The target is a bacterial acyl carrier protein, a small protein of the kind that ferries growing acyl chains between enzymes. The binding site is mostly helical, with nonpolar and aromatic side chains lying beside serines and acidic residues.

Target sequence: METKFLEQFTELLEMEQPVKLNDIFREYENWDSLAYLSVISFVDEEYGIVIPREEFGKMKTVKDIIDYIAANS

Starting nanobody sequence: EVQLVESGGGLVQPGGSLTLSCAASGFTVSSKNMAWYRQAPGKKRELVAYILRSGYTDYMKSVKGRFTISRDNAKNSVYLQMNSLRAEDTAVYYCAANPRRSEGGYWGQGTLVTVSS

Structure prediction before any mutation:
Amino acid sequence: METKFLEQFTELLEMEQPVKLNDIFREYENWDSLAYLSVISFVDEEYGIVIPREEFGKMKTVKDIIDYIAANS
Amino acid sequence: EVQLVESGGGLVQPGGSLTLSCAASGFTVSSKNMAWYRQAPGKKRELVAYILRSGYTDYMKSVKGRFTISRDNAKNSVYLQMNSLRAEDTAVYYCAANPRRSEGGYWGQGTLVTVSS
């Protein structure tokens, strides 16, 4: 589950290196509003979960996203 | 195939209102996440508002409370209602479907909004 998510997240954001759980995703060089919407859209499409902007704003690491998905599944 | 056509742009005075329309073909607007982006002269294209397949909407901070995104499935269209317009809202506005960094995003050609006295 986490391994699959990390692979999909890496591909989604076109990262040059595999994404790690403790990465602070806003610190990625390529993080922008398109990256943001890509992530929101991916979670909605793959897990049927809408992450409100306010809740996403509280997240810092990739693991925070995974934990939100698990808590709302 | 997939096509997005924006309309409704124009010249408007500060404090005025405009409604932008985005007519979609080749897919059903409720089947994709839809967004409005804008690009002011000399600036990067920025996210303005989005509406997810579920109907969830959100907005960039500077337009929240003034702009409303909506979707009309019968007309297969997405709208951006812009109220209390300011000079800084001047930009070319783009409709996007499944906007993604990688493959799969579709963009319209844009419609110009000019807010000036």

Every structure and effect on binding described here was computed rather than measured. Residues are numbered sequentially along each chain, not by an antibody scheme.

Of the nanobody's three binding loops, CDR1 initially hydrogen-bonded to target Ser41, CDR2 covered a surface including target Tyr36, Ile40 and Val50, and CDR3 paired two arginines with target Asp32 and Glu45.

## Trial 1: Two arginines

For the Arg53Val/Arg101Gly variant, predicted affinity held steady. Binder Arg53 in CDR2 had rested against target Glu45, and Arg101 in CDR3 had formed a salt bridge with target Asp32. Neither replacement kept a stable contact, suggesting that these arginines contributed little overall. The starting sequence remained the working design.

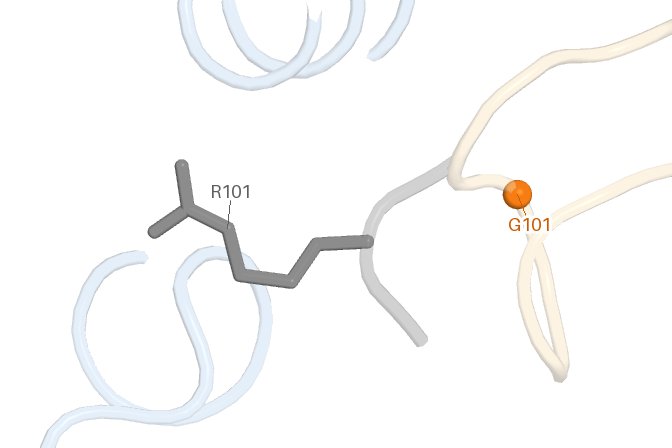
Arg101Gly, with the old binder overlaid on the new pose, shows the old side chain in gray and the new residue in orange, with no target residue (blue in close-ups) near enough to draw. Here and below, any dashes link polar atoms that lie close in one sampled model; the text counts only contacts that most of the models share.

## Trial 2: Aromatic side chains

With Tyr56Phe/Arg101Tyr, modelled binding was essentially unaffected, and neither substitution was kept. Phe56 in CDR2 still lay against target Val50 and Pro52 but, lacking a hydroxyl, lost the hydrogen bond to the target Arg53 backbone. Tyr101 exchanged the salt bridge for contact with target Leu13, Glu14, Leu34 and Ala35.

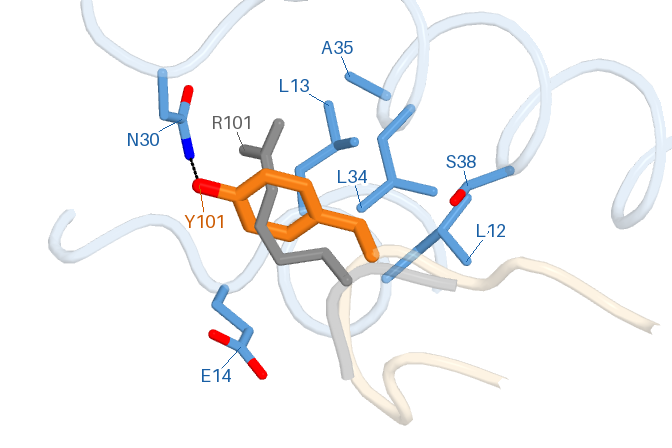
Arg101Tyr beside target Leu13, Glu14, Leu34 and Ala35.

## Trial 3: Lysine at 56

Tyr56Lys appeared detrimental to predicted binding and was discarded. Lysine reached target Val50 but lost Pro52 and the backbone hydrogen bond. A flexible, charged chain probably covered this nonpolar surface less well than a ring.

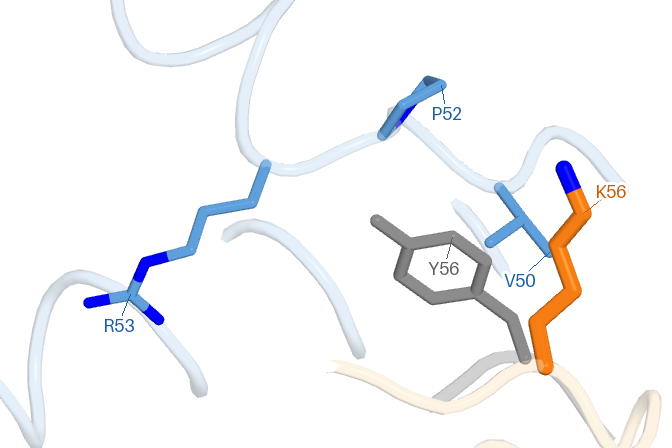
Tyr56Lys with target Val50, Pro52 and Arg53.

## Trial 4: CDR1 and CDR3

For Asn33His/Arg101Val, computed affinity improved, and this became the working design. Where Asn33 had hydrogen-bonded to target Ser41, His33 touched target Ser41, Asp44 and Glu45, hydrogen-bonding to the last. Val101 settled against target Leu13, Glu14, Leu34 and Ala35, its backbone bonding to target Ser38. Valine plausibly suited this largely nonpolar patch, but tyrosine had made the same contacts without a gain, and neither substitution could be credited alone.

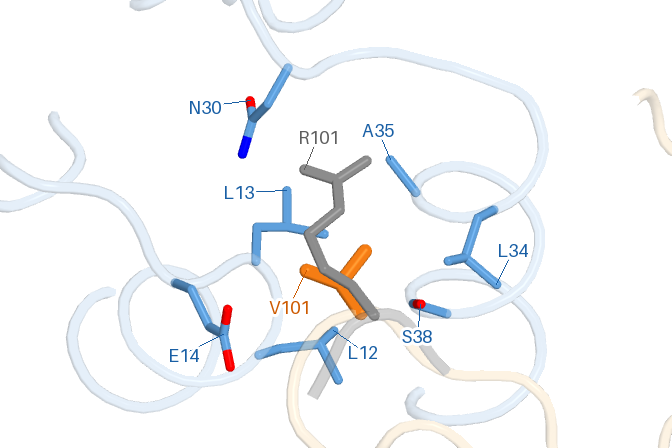
Arg101Val among target Leu13, Glu14, Leu34, Ala35 and Ser38.

## Trial 5: Neighbors in CDR3

With Val101Asn/Ser102Tyr, predicted binding suffered, so both were dropped. Polar Asn101 retained the backbone bond to target Ser38 but none of valine's packing. Tyr102 gave up serine's hydrogen bonds to the target Leu12 backbone and only grazed target Leu34.

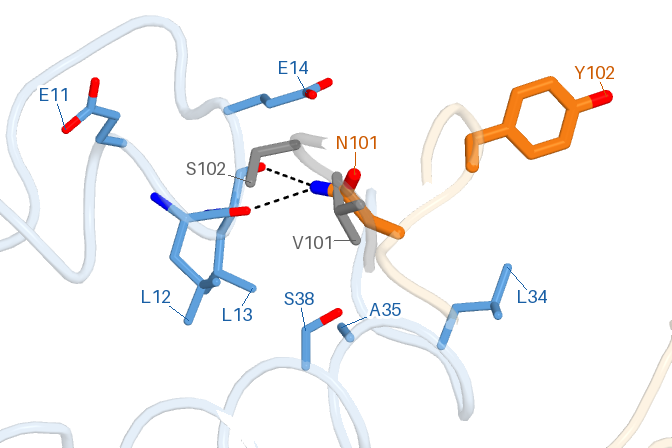
Val101Asn/Ser102Tyr near target Leu12, Glu14, Leu34 and Ser38.

## Trial 6: Positions 33 and 58

His33Asn/Asp58Ile appeared severely detrimental to modelled binding and was rejected. It removed the histidine beside target Asp44 and Glu45 and the CDR2 aspartate beside target Arg53. The variant could not be placed reliably, so no new contacts could explain the decline.

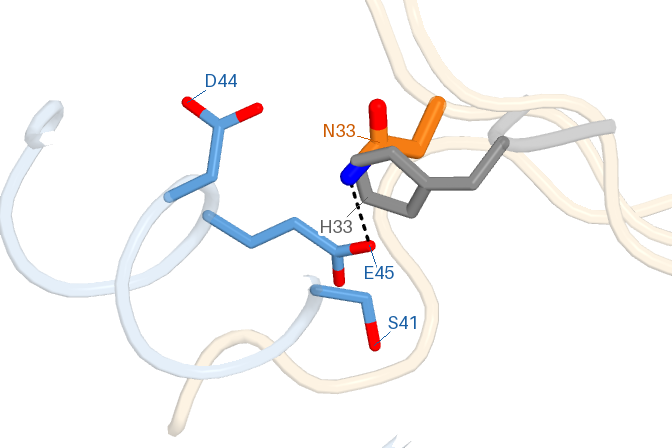
His33Asn with target Ser41, Asp44 and Glu45.

## Trial 7: Positions 56 and 58

For Tyr56Met/Asp58Glu, predicted affinity declined sharply, leaving the working design unchanged. Glu58 gained a salt bridge with target Arg53, but Met56 lost all of tyrosine's contacts, and binder Leu52 left target Ile40 and Asp44. The new charge pair apparently could not offset the lost packing.

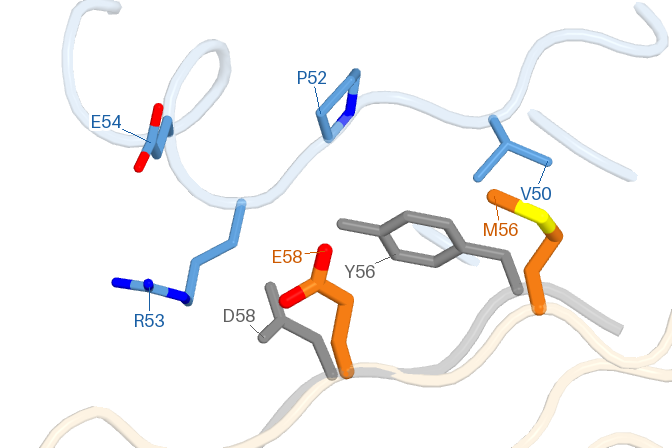
Tyr56Met/Asp58Glu facing target Val50, Pro52 and Arg53.

## Trial 8: Leucine at 100

With Arg100Leu, computed binding improved, and the substitution joined the working design. This CDR3 arginine had touched target Leu12, Ser38 and Phe42, hydrogen-bonded to Ser41 and paired with Glu45. Leucine touched only target Leu37, but in the binder's framework Tyr37 gained a hydrogen bond to target Ser33 and Leu47 reached target Leu37. Nonpolar packing and a resettled framework may have outweighed the lost polar bonds, which carry a cost in displaced water.

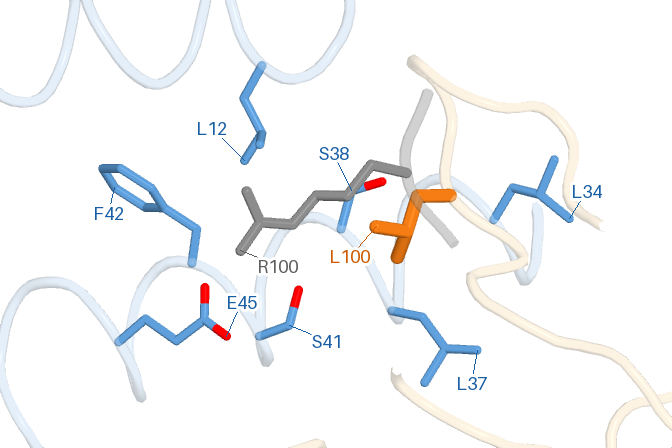
Arg100Leu with target Leu12, Leu37, Ser41 and Glu45.

## Trial 9: Arginine at 50

Tyr50Arg appeared highly detrimental to predicted binding and was set aside. This CDR2 tyrosine had hydrogen-bonded to target Tyr36 and lain against Tyr36, Leu37 and Ile40. A charge was probably ill suited to that hydrophobic surface, although the variant yielded no dependable structure.

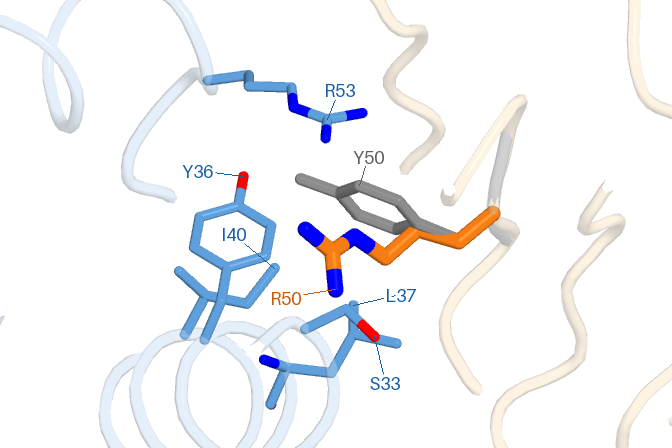
Tyr50Arg, overlaid on the earlier design's pose, beside target Tyr36, Leu37 and Ile40.

## Trial 10: Serine at 101

For Val101Ser, modelled affinity fell steeply, so valine stayed. Serine kept the backbone bond to target Ser38 and added another hydrogen bond there, but lost target Leu13, Glu14, Leu34 and Ala35. This single substitution suggested that covering the patch mattered more than an extra polar bond.

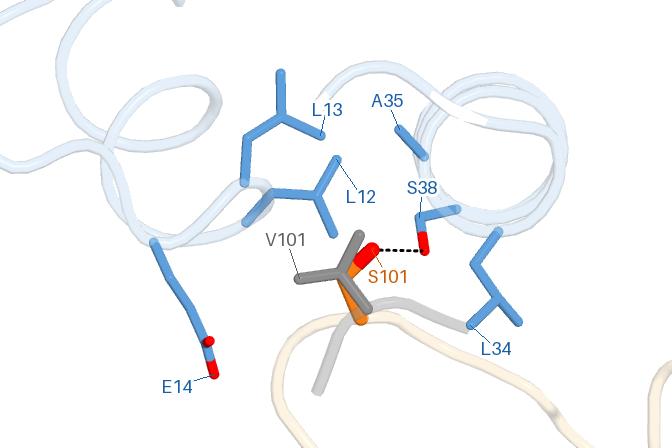
Val101Ser among target Leu13, Leu34, Ala35 and Ser38.

## Trial 11: Phenylalanine at 53

With Arg53Phe, predicted binding suffered, and arginine was retained. Binder Arg53 by now formed a salt bridge with target Glu45, which phenylalanine could merely touch. Its charge, seemingly dispensable in the first trial, may have mattered more once binder Arg100 was gone.

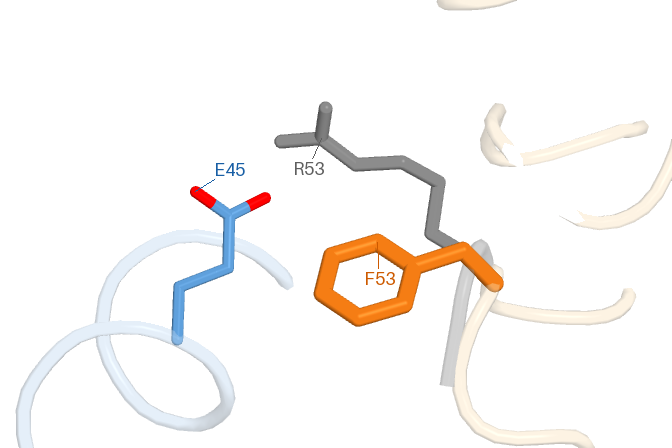
Arg53Phe beside target Glu45.

## Trial 12: Positions 32 and 101

Lys32Arg/Val101Gly appeared strongly detrimental to computed binding and was discarded. Neither residue at CDR1 position 32 engaged the target consistently, while Gly101 only brushed target Ser38. Losing valine's packing was the likelier cause, given the serine result.

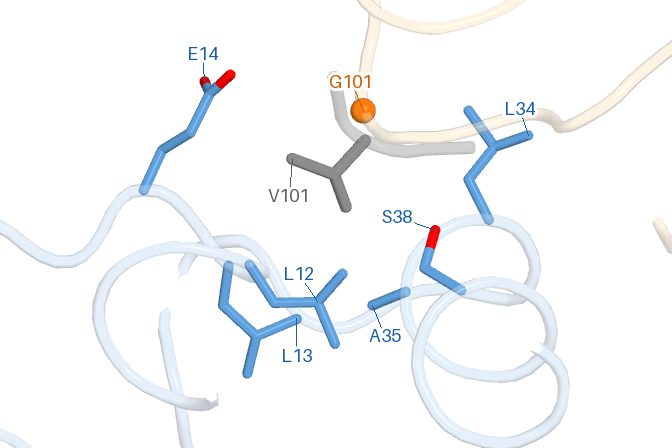
Val101Gly with target Leu13, Leu34, Ala35 and Ser38.

## Trial 13: Positions 57 and 100

For Thr57Ile/Leu100Arg, predicted affinity declined, and the pair was dropped. CDR2 position 57 made no lasting contact either way. Arg100 recovered its salt bridge with target Glu45, but binder Arg53 lost its own, and binder Tyr37 left target Ser33. The arginines may have competed for one carboxylate.

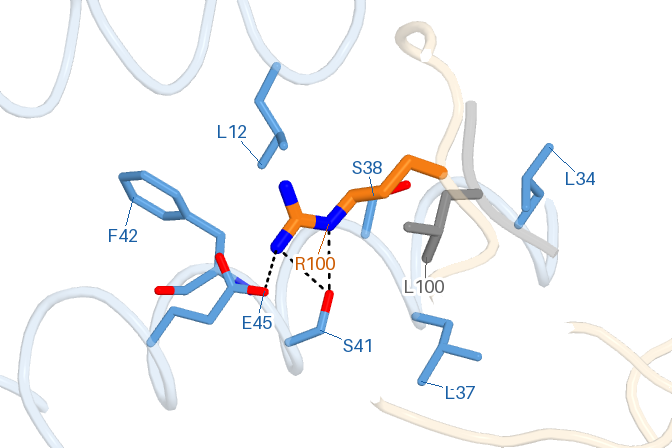
Leu100Arg near target Leu37, Ser41, Phe42 and Glu45.

## Trial 14: Polar residues in CDR3

With Leu100Lys/Val101Ser, modelled binding suffered greatly, and the working design stood. Lys100 lost target Leu37 and scarcely met the surface, while Ser101 kept only target Leu34 and the backbone bond to Ser38. Both substitutions stripped nonpolar contact from the loop, a plausible source of the decline.

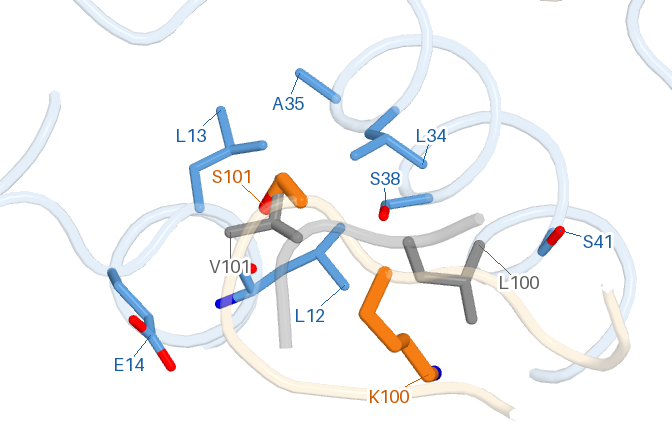
Leu100Lys/Val101Ser facing target Leu13, Leu34, Leu37 and Ser38.

## Trial 15: Arginine at 59

Tyr59Arg appeared inconsequential for predicted binding and was not adopted. The CDR2 tyrosine had only skimmed target Arg53, to which Arg59 made a backbone hydrogen bond. Binder Lys64 gained a salt bridge with target Glu54 but also approached the positive target Arg53, so the effects may have cancelled.

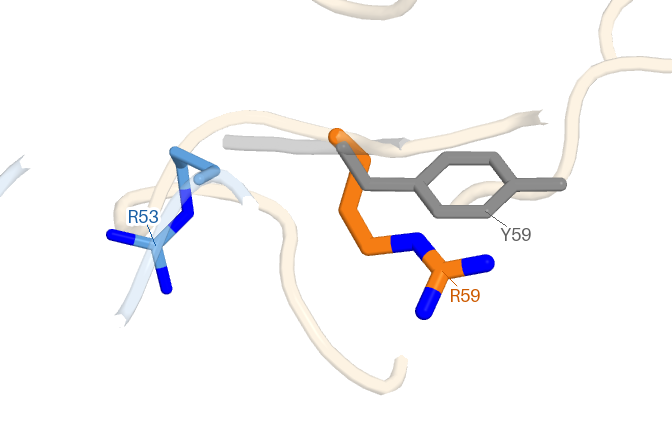
Tyr59Arg beside target Arg53.

## Trial 16: Larger side chains

For His33Arg/Tyr56Trp, computed affinity declined sharply, and neither was kept. Arg33 added a hydrogen bond to target Ser41 and a salt bridge with Glu45, while Trp56 extended from target Val50 to Pro52. These local gains did not explain the outcome, though binder Tyr37 and Leu47 lost contacts with target Ser33, hinting that the added bulk shifted the fit.

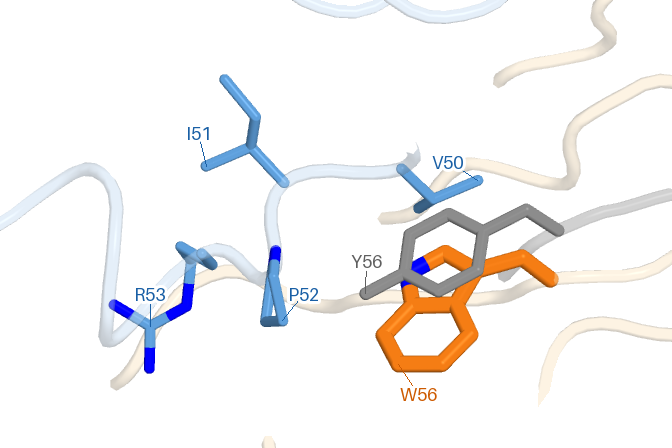
Tyr56Trp against target Val50, Ile51, Pro52 and Arg53.

## Trial 17: Smaller side chains

With His33Asn/Val101Gly, predicted binding suffered badly, and the variant was rejected. Asn33 hydrogen-bonded to target Ser41, where histidine had packed, but Gly101 lost valine's whole patch and only grazed target Leu12. This echoed the earlier losses of valine, although asparagine may have contributed.

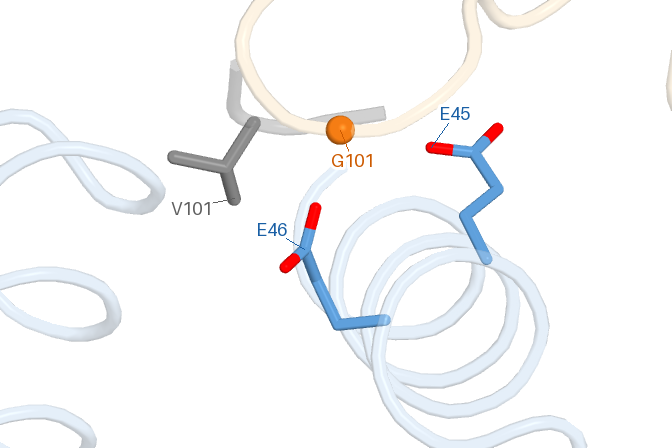
Val101Gly, with the old binder overlaid on the new pose, near target Glu45 and Glu46.

## Trial 18: Glycine at 52

Leu52Gly appeared severely detrimental to modelled binding and was discarded. The CDR2 leucine had covered target Ile40, Ser41 and Asp44, none of which glycine held. Binder Arg53 gained bonds to target Asp44, apparently too little to offset the missing side chain and a potentially looser loop.

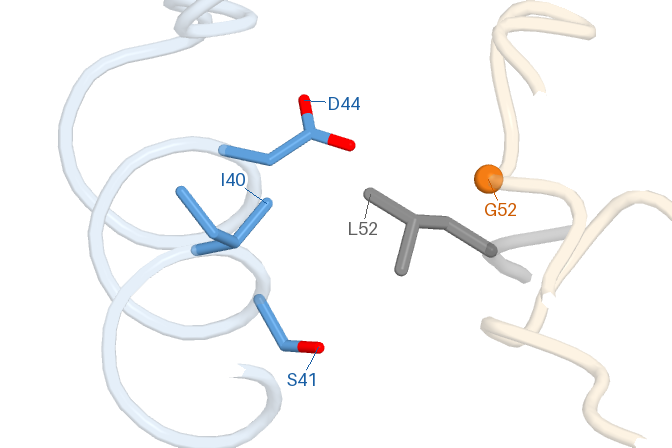
Leu52Gly with target Ile40, Ser41 and Asp44.

## The resulting design

The best design was that of trial 8, carrying Asn33His/Arg100Leu/Arg101Val, and its predicted binding was far better than that of the starting nanobody.

Final sequence: EVQLVESGGGLVQPGGSLTLSCAASGFTVSSKHMAWYRQAPGKKRELVAYILRSGYTDYMKSVKGRFTISRDNAKNSVYLQMNSLRAEDTAVYYCAANPLVSEGGYWGQGTLVTVSS

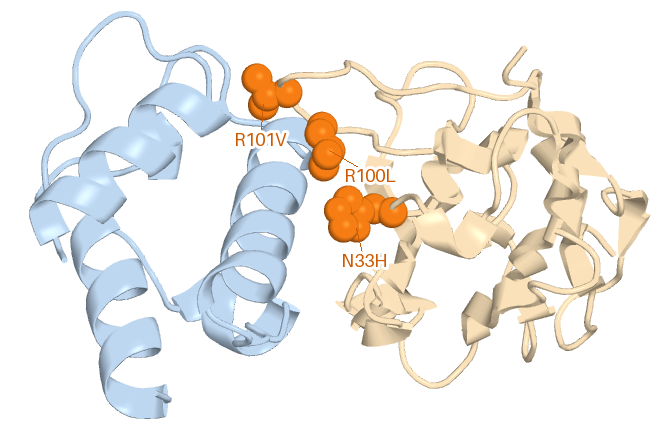
The final complex, with the target pale blue, the binder pale orange and the side chains of Asn33His/Arg100Leu/Arg101Val as orange spheres.

Against this target, the predictions favored aliphatic side chains in CDR3: leucine at 100 against target Leu37, and valine at 101 on the patch around target Leu13, Leu34 and Ala35. In CDR2 they favored tyrosine at 50 against target Tyr36, leucine at 52 over target Ile40, a tyrosine or phenylalanine ring at 56 beside target Val50, and a positive charge at 53 facing target Glu45. Histidine at 33 and aspartate at 58 belonged to the preferred interface, although neither was tested alone.

The predictions disfavored replacing the packing residues with glycine or with polar or charged side chains. Extra hydrogen bonds and salt bridges generally did not compensate when that packing was lost.